Design review of a minibinder against halobacterial lysyl-tRNA ligase

The target was lysyl-tRNA ligase from Halobacteria, possibly a single domain of it: MTDLPDAEFDDDTGRALDELADVVEAGHGGEAIQSEIFETAREHDLDPGDLFTAGYRLFFDTDQGPKLGPFLAELDREFVVRRLRREG

The starting design was a 94-residue minibinder: SEEEIREFFILIRGLVRLLHSWFRGFEAESKNPGAIEYFRKEKERLSKKIERDAREARDDPEARKRVLKQAIKDVMEYSNAQDAILAEEAAAAQ

Nothing here was measured; all structures and binding outcomes were computed.

The first candidate changed the binder's glutamate 7 to glutamine, which was predicted to be a wash against the starting design, the initial reference. Glu7, in the first helix, had rested against the target's Phe79 and formed a salt bridge with its Arg83. Glutamine, similar in size but neutral, kept only the Phe79 contact, suggesting that the charge pair contributed little.

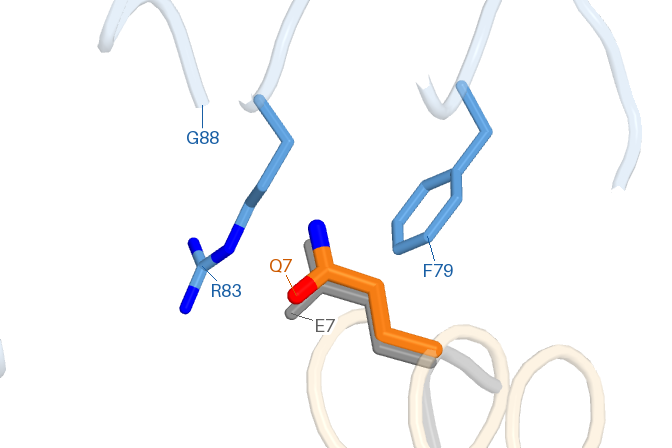
Binder glutamate 7 to glutamine near target Phe79, Arg83 and Gly88, with the old side chain gray, the new one orange and target residues blue. In every panel, a dashed line is a polar contact in that particular model; the description keeps to bonds found in a majority of the models.

With the mutation of glycine 34 to alanine installed, the binder was expected to perform as the reference did. Alanine generally suits a helix better than glycine, but neither made steady contact with the target from this position in the second helix.

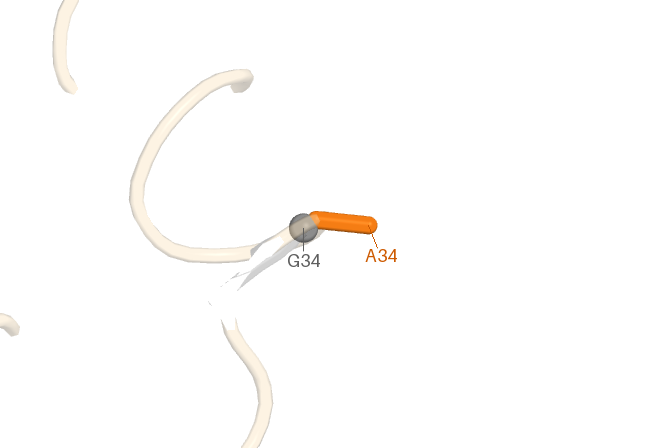
Binder glycine 34 to alanine, with no target residue close enough to draw.

When the binder's glutamate 7 was changed to threonine, predicted affinity increased. Threonine gave up the salt bridge to target Arg83 and stayed against Phe79, while binder Glu4 gained contact with target Asp3. Glutamine had shed the charge without benefit, so the gain may have come from a shorter, branched side chain fitting better beside the aromatic ring. This candidate became the reference.

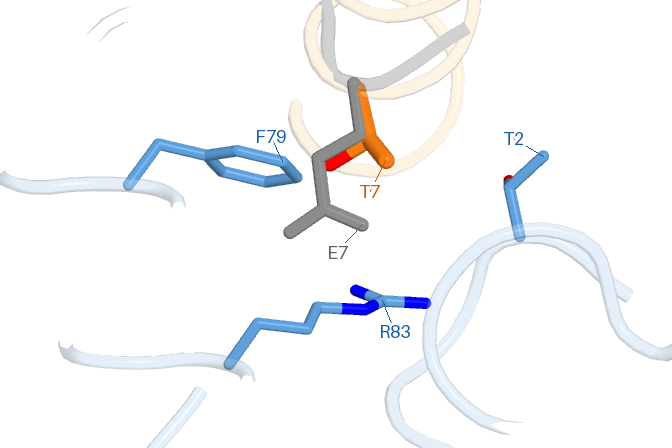
Binder glutamate 7 to threonine beside target Thr2, Phe79 and Arg83.

Changing the binder's leucine 18 to alanine was a predicted setback. From the first helix, leucine had reached across the target's Pro66, Pro70, Phe71 and Glu74, whereas alanine only grazed Glu74. Binder Leu11 also lost contact with target Phe71. A new hydrogen bond from binder Ser21 to target Glu74 apparently could not make up for the lost nonpolar packing.

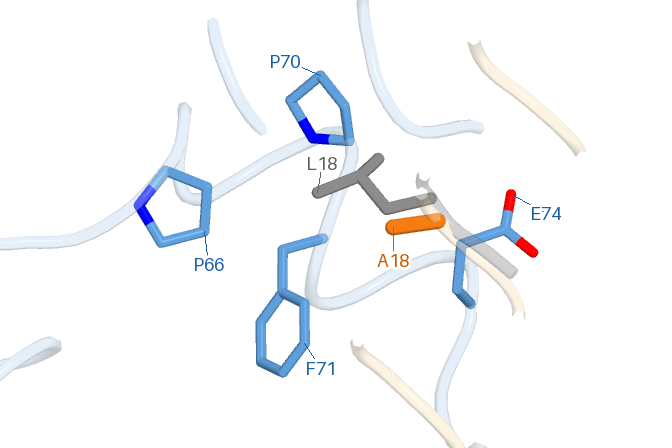
Binder leucine 18 to alanine among target Pro66, Pro70, Phe71 and Glu74.

With glycine 14 mutated to histidine, the binder was expected to be far inferior. Gly14 lay on the same face of the first helix, just brushing the target's Phe71, Glu74 and Leu75, and the histidine candidate could not be placed on the target with confidence. Glycine probably let the helix approach closely, leaving no room for a ring.

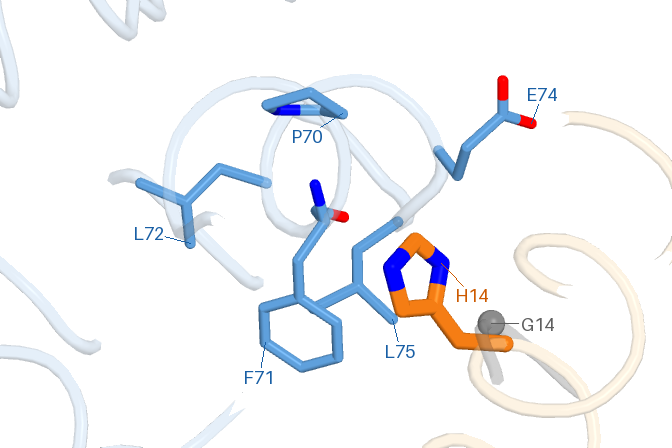
Binder glycine 14 to histidine near target Pro70, Phe71, Leu72, Glu74 and Leu75.

Computed affinity was maintained when the binder's serine 21 became glutamate. Serine had only lightly touched the target's Glu74, and the mutation put a like charge close to it. The lack of a penalty suggested an exposed position where water could screen the repulsion.

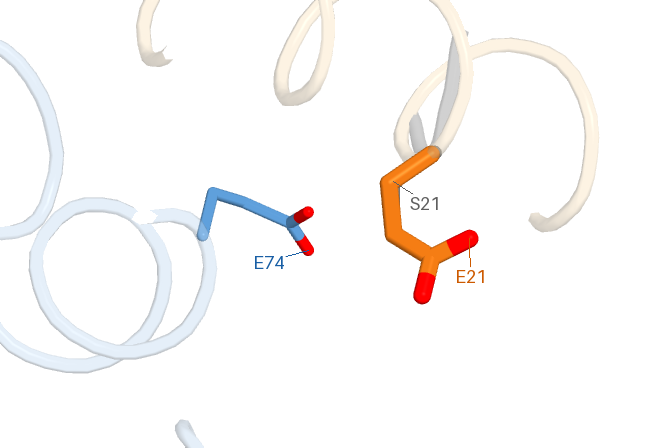
Binder serine 21 to glutamate beside target Glu74.

The mutation of methionine 76 to isoleucine, in the binder's third helix, was predicted to make little difference. Methionine had lain along a target loop at Gly65 and Pro66, and the shorter isoleucine reached only Gly65. Binder Trp22 meanwhile picked up contact with target Lys67, which may have offset the loss.

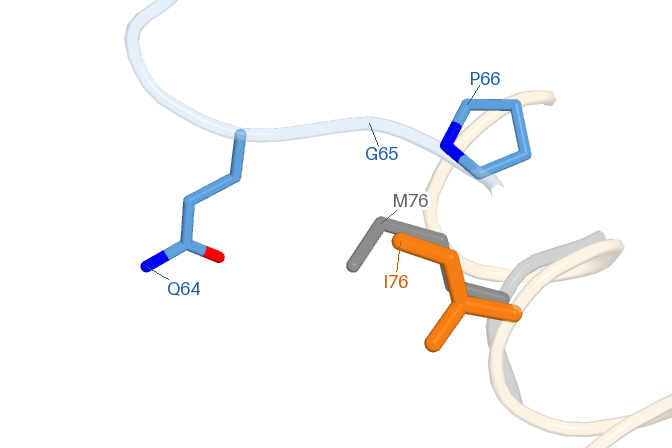
Binder methionine 76 to isoleucine beside target Gln64, Gly65 and Pro66.

With leucine 18 changed to isoleucine, the binder was modelled as much weaker than the reference. Isoleucine still met the target's Pro70 and Glu74 but lost Pro66 and Phe71. The two side chains are isomers, so shape was the likely cause. Isoleucine branches next to the backbone, where it may have crowded the interface while failing to match leucine's reach, which could explain why it fared even worse than alanine.

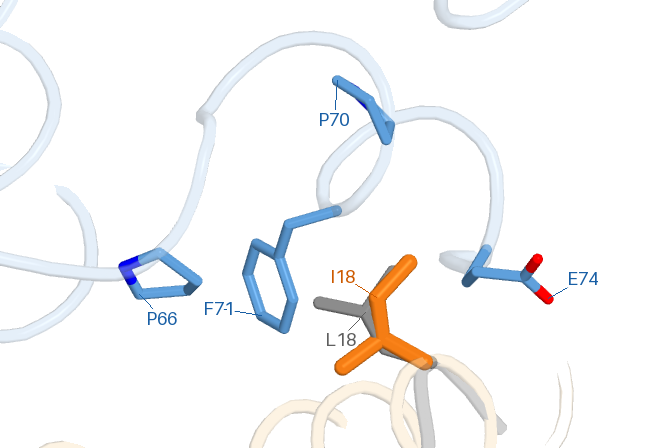
Binder leucine 18 to isoleucine among target Pro66, Pro70, Phe71 and Glu74.

Predicted affinity held steady when the binder's threonine 7 was mutated to isoleucine. Both residues sat against the target's Phe79, and both branch at the beta carbon. That shared shape seemed to matter more than threonine's hydroxyl group. Thr7 stayed in the reference.

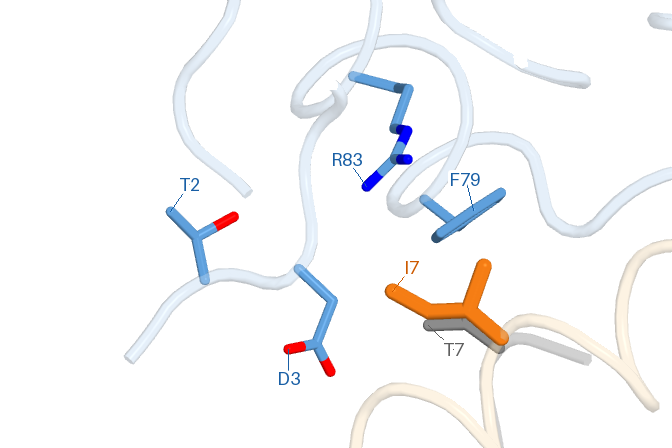
Binder threonine 7 to isoleucine near target Thr2, Asp3, Phe79 and Arg83.

Changing glutamate 29 to alanine, late in the binder's first helix, was a wash in the prediction. Neither residue had a lasting contact with the target. Binder Trp22 again gained contact with target Lys67, without evident benefit.

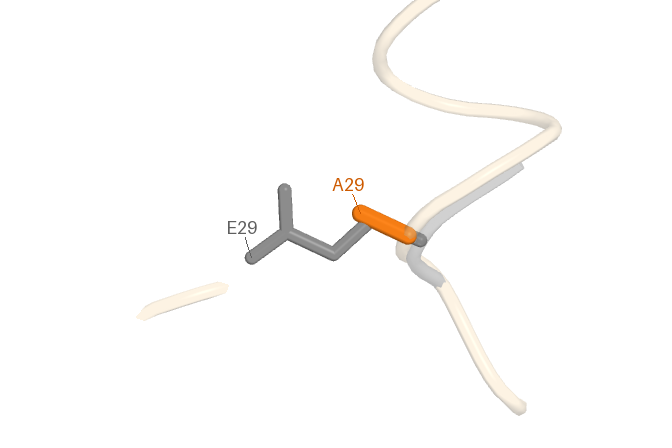
Binder glutamate 29 to alanine, with no target residue within drawing range.

With isoleucine 10 mutated to leucine, the binder was expected to prove inferior. Ile10, in the first helix, had packed against the target's Phe79. Leucine kept that contact and added Leu75, so the contacts did not explain the decline. Touching more of the target was no guarantee of a better fit.

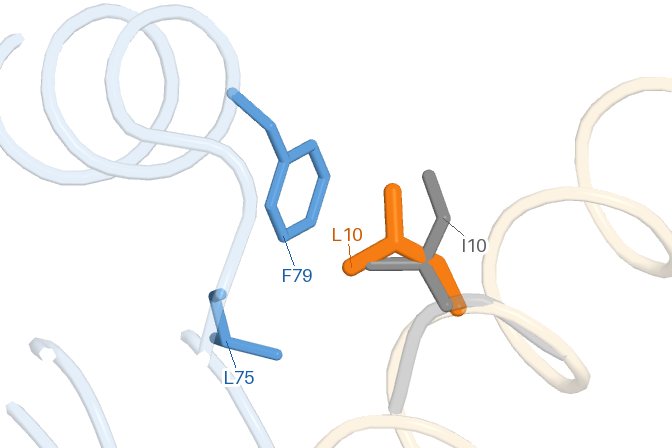
Binder isoleucine 10 to leucine beside target Leu75 and Phe79.

Predicted affinity fell sharply when the binder's leucine 11 became glutamine. Leu11 had nestled among the target's Phe59, Phe71 and Phe79, and without it no reliable binding arrangement emerged. A polar amide buried among those rings would give up water and find few hydrogen-bonding partners, a likely reason for the large loss.

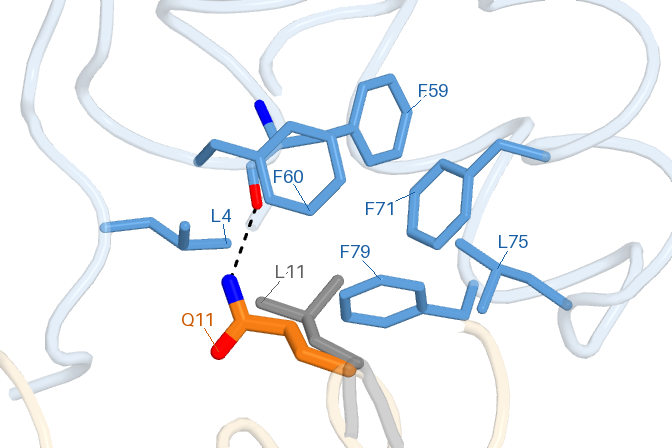
Binder leucine 11 to glutamine near target Leu4, Phe59, Phe60, Phe71, Leu75 and Phe79.

The mutation of arginine 17 to histidine, in the binder's first helix, was computed to be a setback. Arginine had lain against the target's Glu74 and donated a hydrogen bond to its backbone. Histidine kept the packing but lost the bond, probably for lack of reach. Farther away, binder Glu4 shifted from target Asp3 to Thr2.

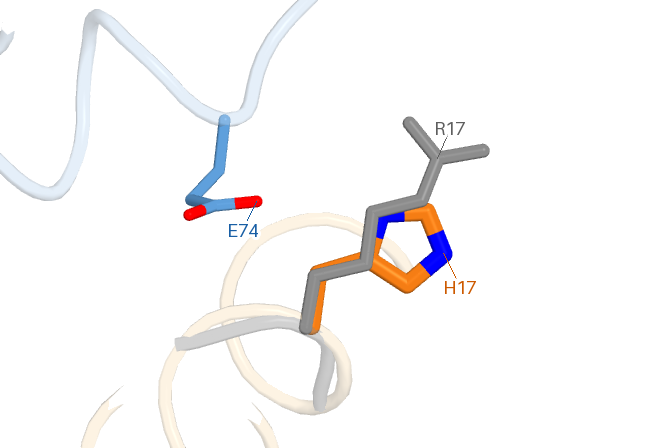
Binder arginine 17 to histidine beside target Glu74.

With isoleucine 72 changed to alanine, the binder was predicted to be superior. This third-helix position touched the target's Phe60 both before and after. Elsewhere, binder Leu15 gained contact with target Phe60, binder Lys69 met target Asp61, and binder Glu4 moved from target Asp3 to Thr2. Removing bulk plausibly let the helices settle closer around Phe60. The candidate became the reference, carrying both Thr7 and Ala72.

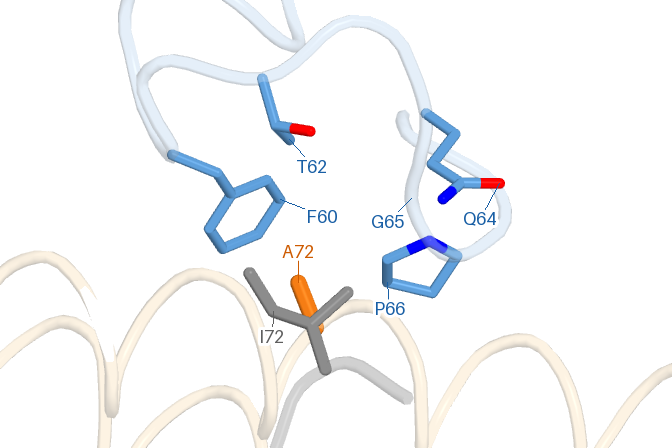
Binder isoleucine 72 to alanine near target Phe60, Thr62, Gln64, Gly65 and Pro66.

Modelled affinity dropped steeply when the binder's leucine 15 was mutated to tryptophan. Leucine had fitted against the target's Phe60 and Phe71 from the first helix, whereas the tryptophan candidate yielded no trustworthy complex. Aromatic neighbours might seem to welcome an indole ring, but the space was probably too small for it.

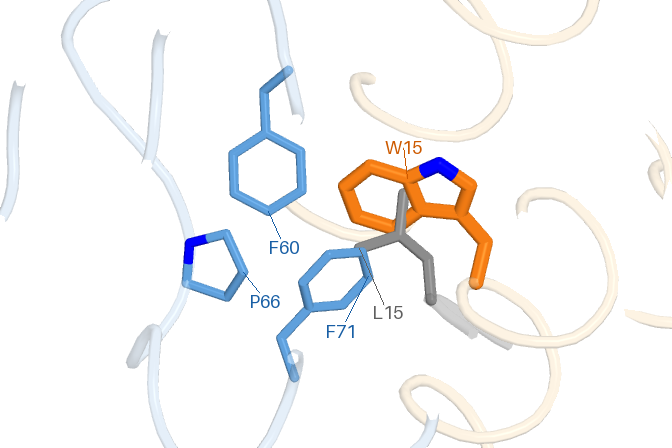
Binder leucine 15 to tryptophan among target Phe60, Pro66 and Phe71.

Changing the binder's proline 61 to glutamate was predicted to be neutral. This position, at the start of the third helix, had no steady contact with the target in either form, so the added charge and backbone freedom presumably had little bearing on the interface.

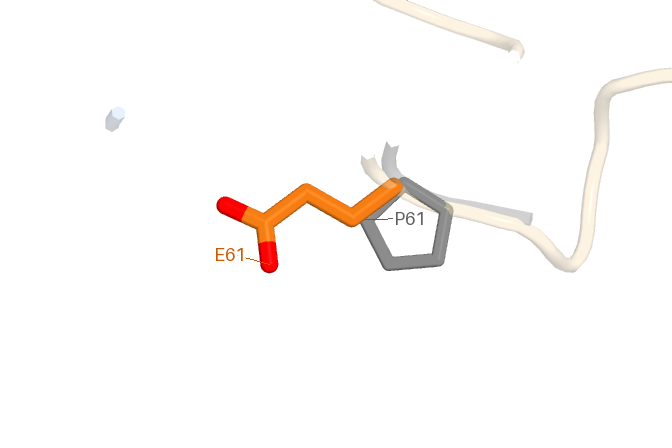
Binder proline 61 to glutamate, with no target residue near enough to show.

With glutamate 3 mutated to tyrosine, the binder was expected to be about equivalent. Glu3, near the start of the first helix, had rested on the target's Met1. Tyrosine only skimmed target Asp3 and Gly88, and binder Glu4 lost contact with target Thr2. These contacts with the target's chain ends seemed to count for little.

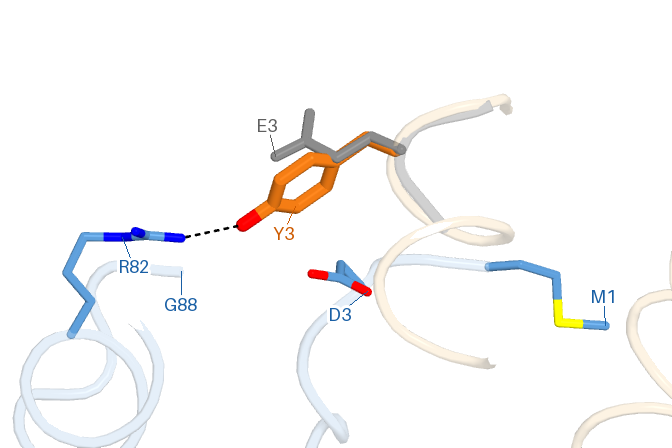
Binder glutamate 3 to tyrosine near target Met1, Asp3, Arg82 and Gly88.

Predicted affinity was also maintained when the binder's glutamate 3 became glycine. The contact with target Met1 gave way to a faint one with Asp3. Binder Glu4 lost target Thr2 but formed a backbone hydrogen bond with Asp3, and binder Leu15 gained target Pro66. A position that accepted both a large ring and no side chain was unlikely to be holding the complex together.

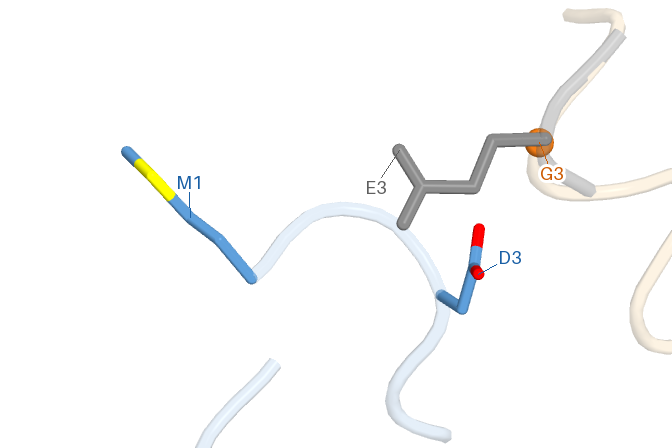
Binder glutamate 3 to glycine beside target Met1 and Asp3.

The mutation of the binder's glutamate 4 to lysine was a predicted wash. Glu4 had touched the target's Met1 and Thr2 while sitting near the like charge of Asp3. Lysine removed that repulsion and contacted all of those residues, and binder Thr7 gained a hydrogen bond to the backbone of target Met1. The target's N-terminal tail may have been too mobile and exposed for this to pay off.

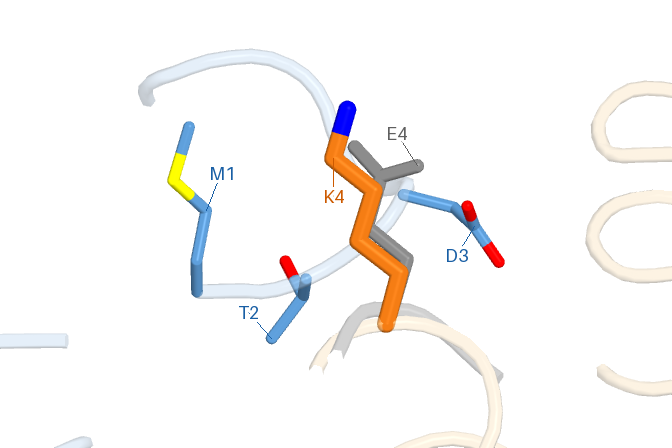
Binder glutamate 4 to lysine beside target Met1, Thr2 and Asp3.

The best design overall carried two mutations, glutamate 7 to threonine and isoleucine 72 to alanine. It was predicted to bind far better than the starting design, with a confidently modelled interface.

Its sequence was: SEEEIRTFFILIRGLVRLLHSWFRGFEAESKNPGAIEYFRKEKERLSKKIERDAREARDDPEARKRVLKQAAKDVMEYSNAQDAILAEEAAAAQ

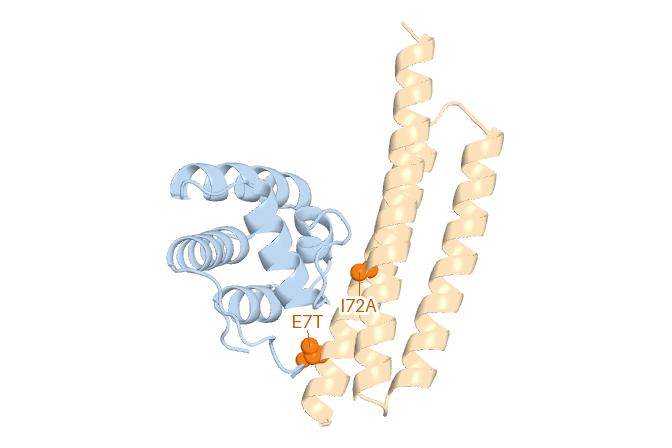
The final complex, with the target pale blue, the binder pale orange and the side chains that differ from the start as orange spheres.

Overall, the predictions favored a close nonpolar fit to the target's Phe59, Phe60, Phe71 and Phe79 and the neighbouring Pro66 and Pro70, supplied mainly by the binder's first helix. Binder positions 11, 15 and 18 did best with leucine, position 10 with isoleucine and position 14 with glycine. Arg17 supplied the polar contact that appeared worth keeping, a hydrogen bond to the backbone of target Glu74. Binder position 7 preferred a beta-branched side chain against target Phe79 over a salt bridge to Arg83. In the third helix, position 72 preferred a small residue beside target Phe60, and position 76 accepted methionine or isoleucine. Binder Trp22, Leu68, Lys69 and Val75 also touched the target but were never varied.

The predictions argued against adding bulk at binder positions 14 and 15, putting a polar group at 11, shortening 17 or 18, and exchanging leucine and isoleucine at 10 or 18. The mutations tried at the binder's periphery (3, 4 and 21) and away from the interface (29, 34 and 61) were tolerated but brought no predicted gain.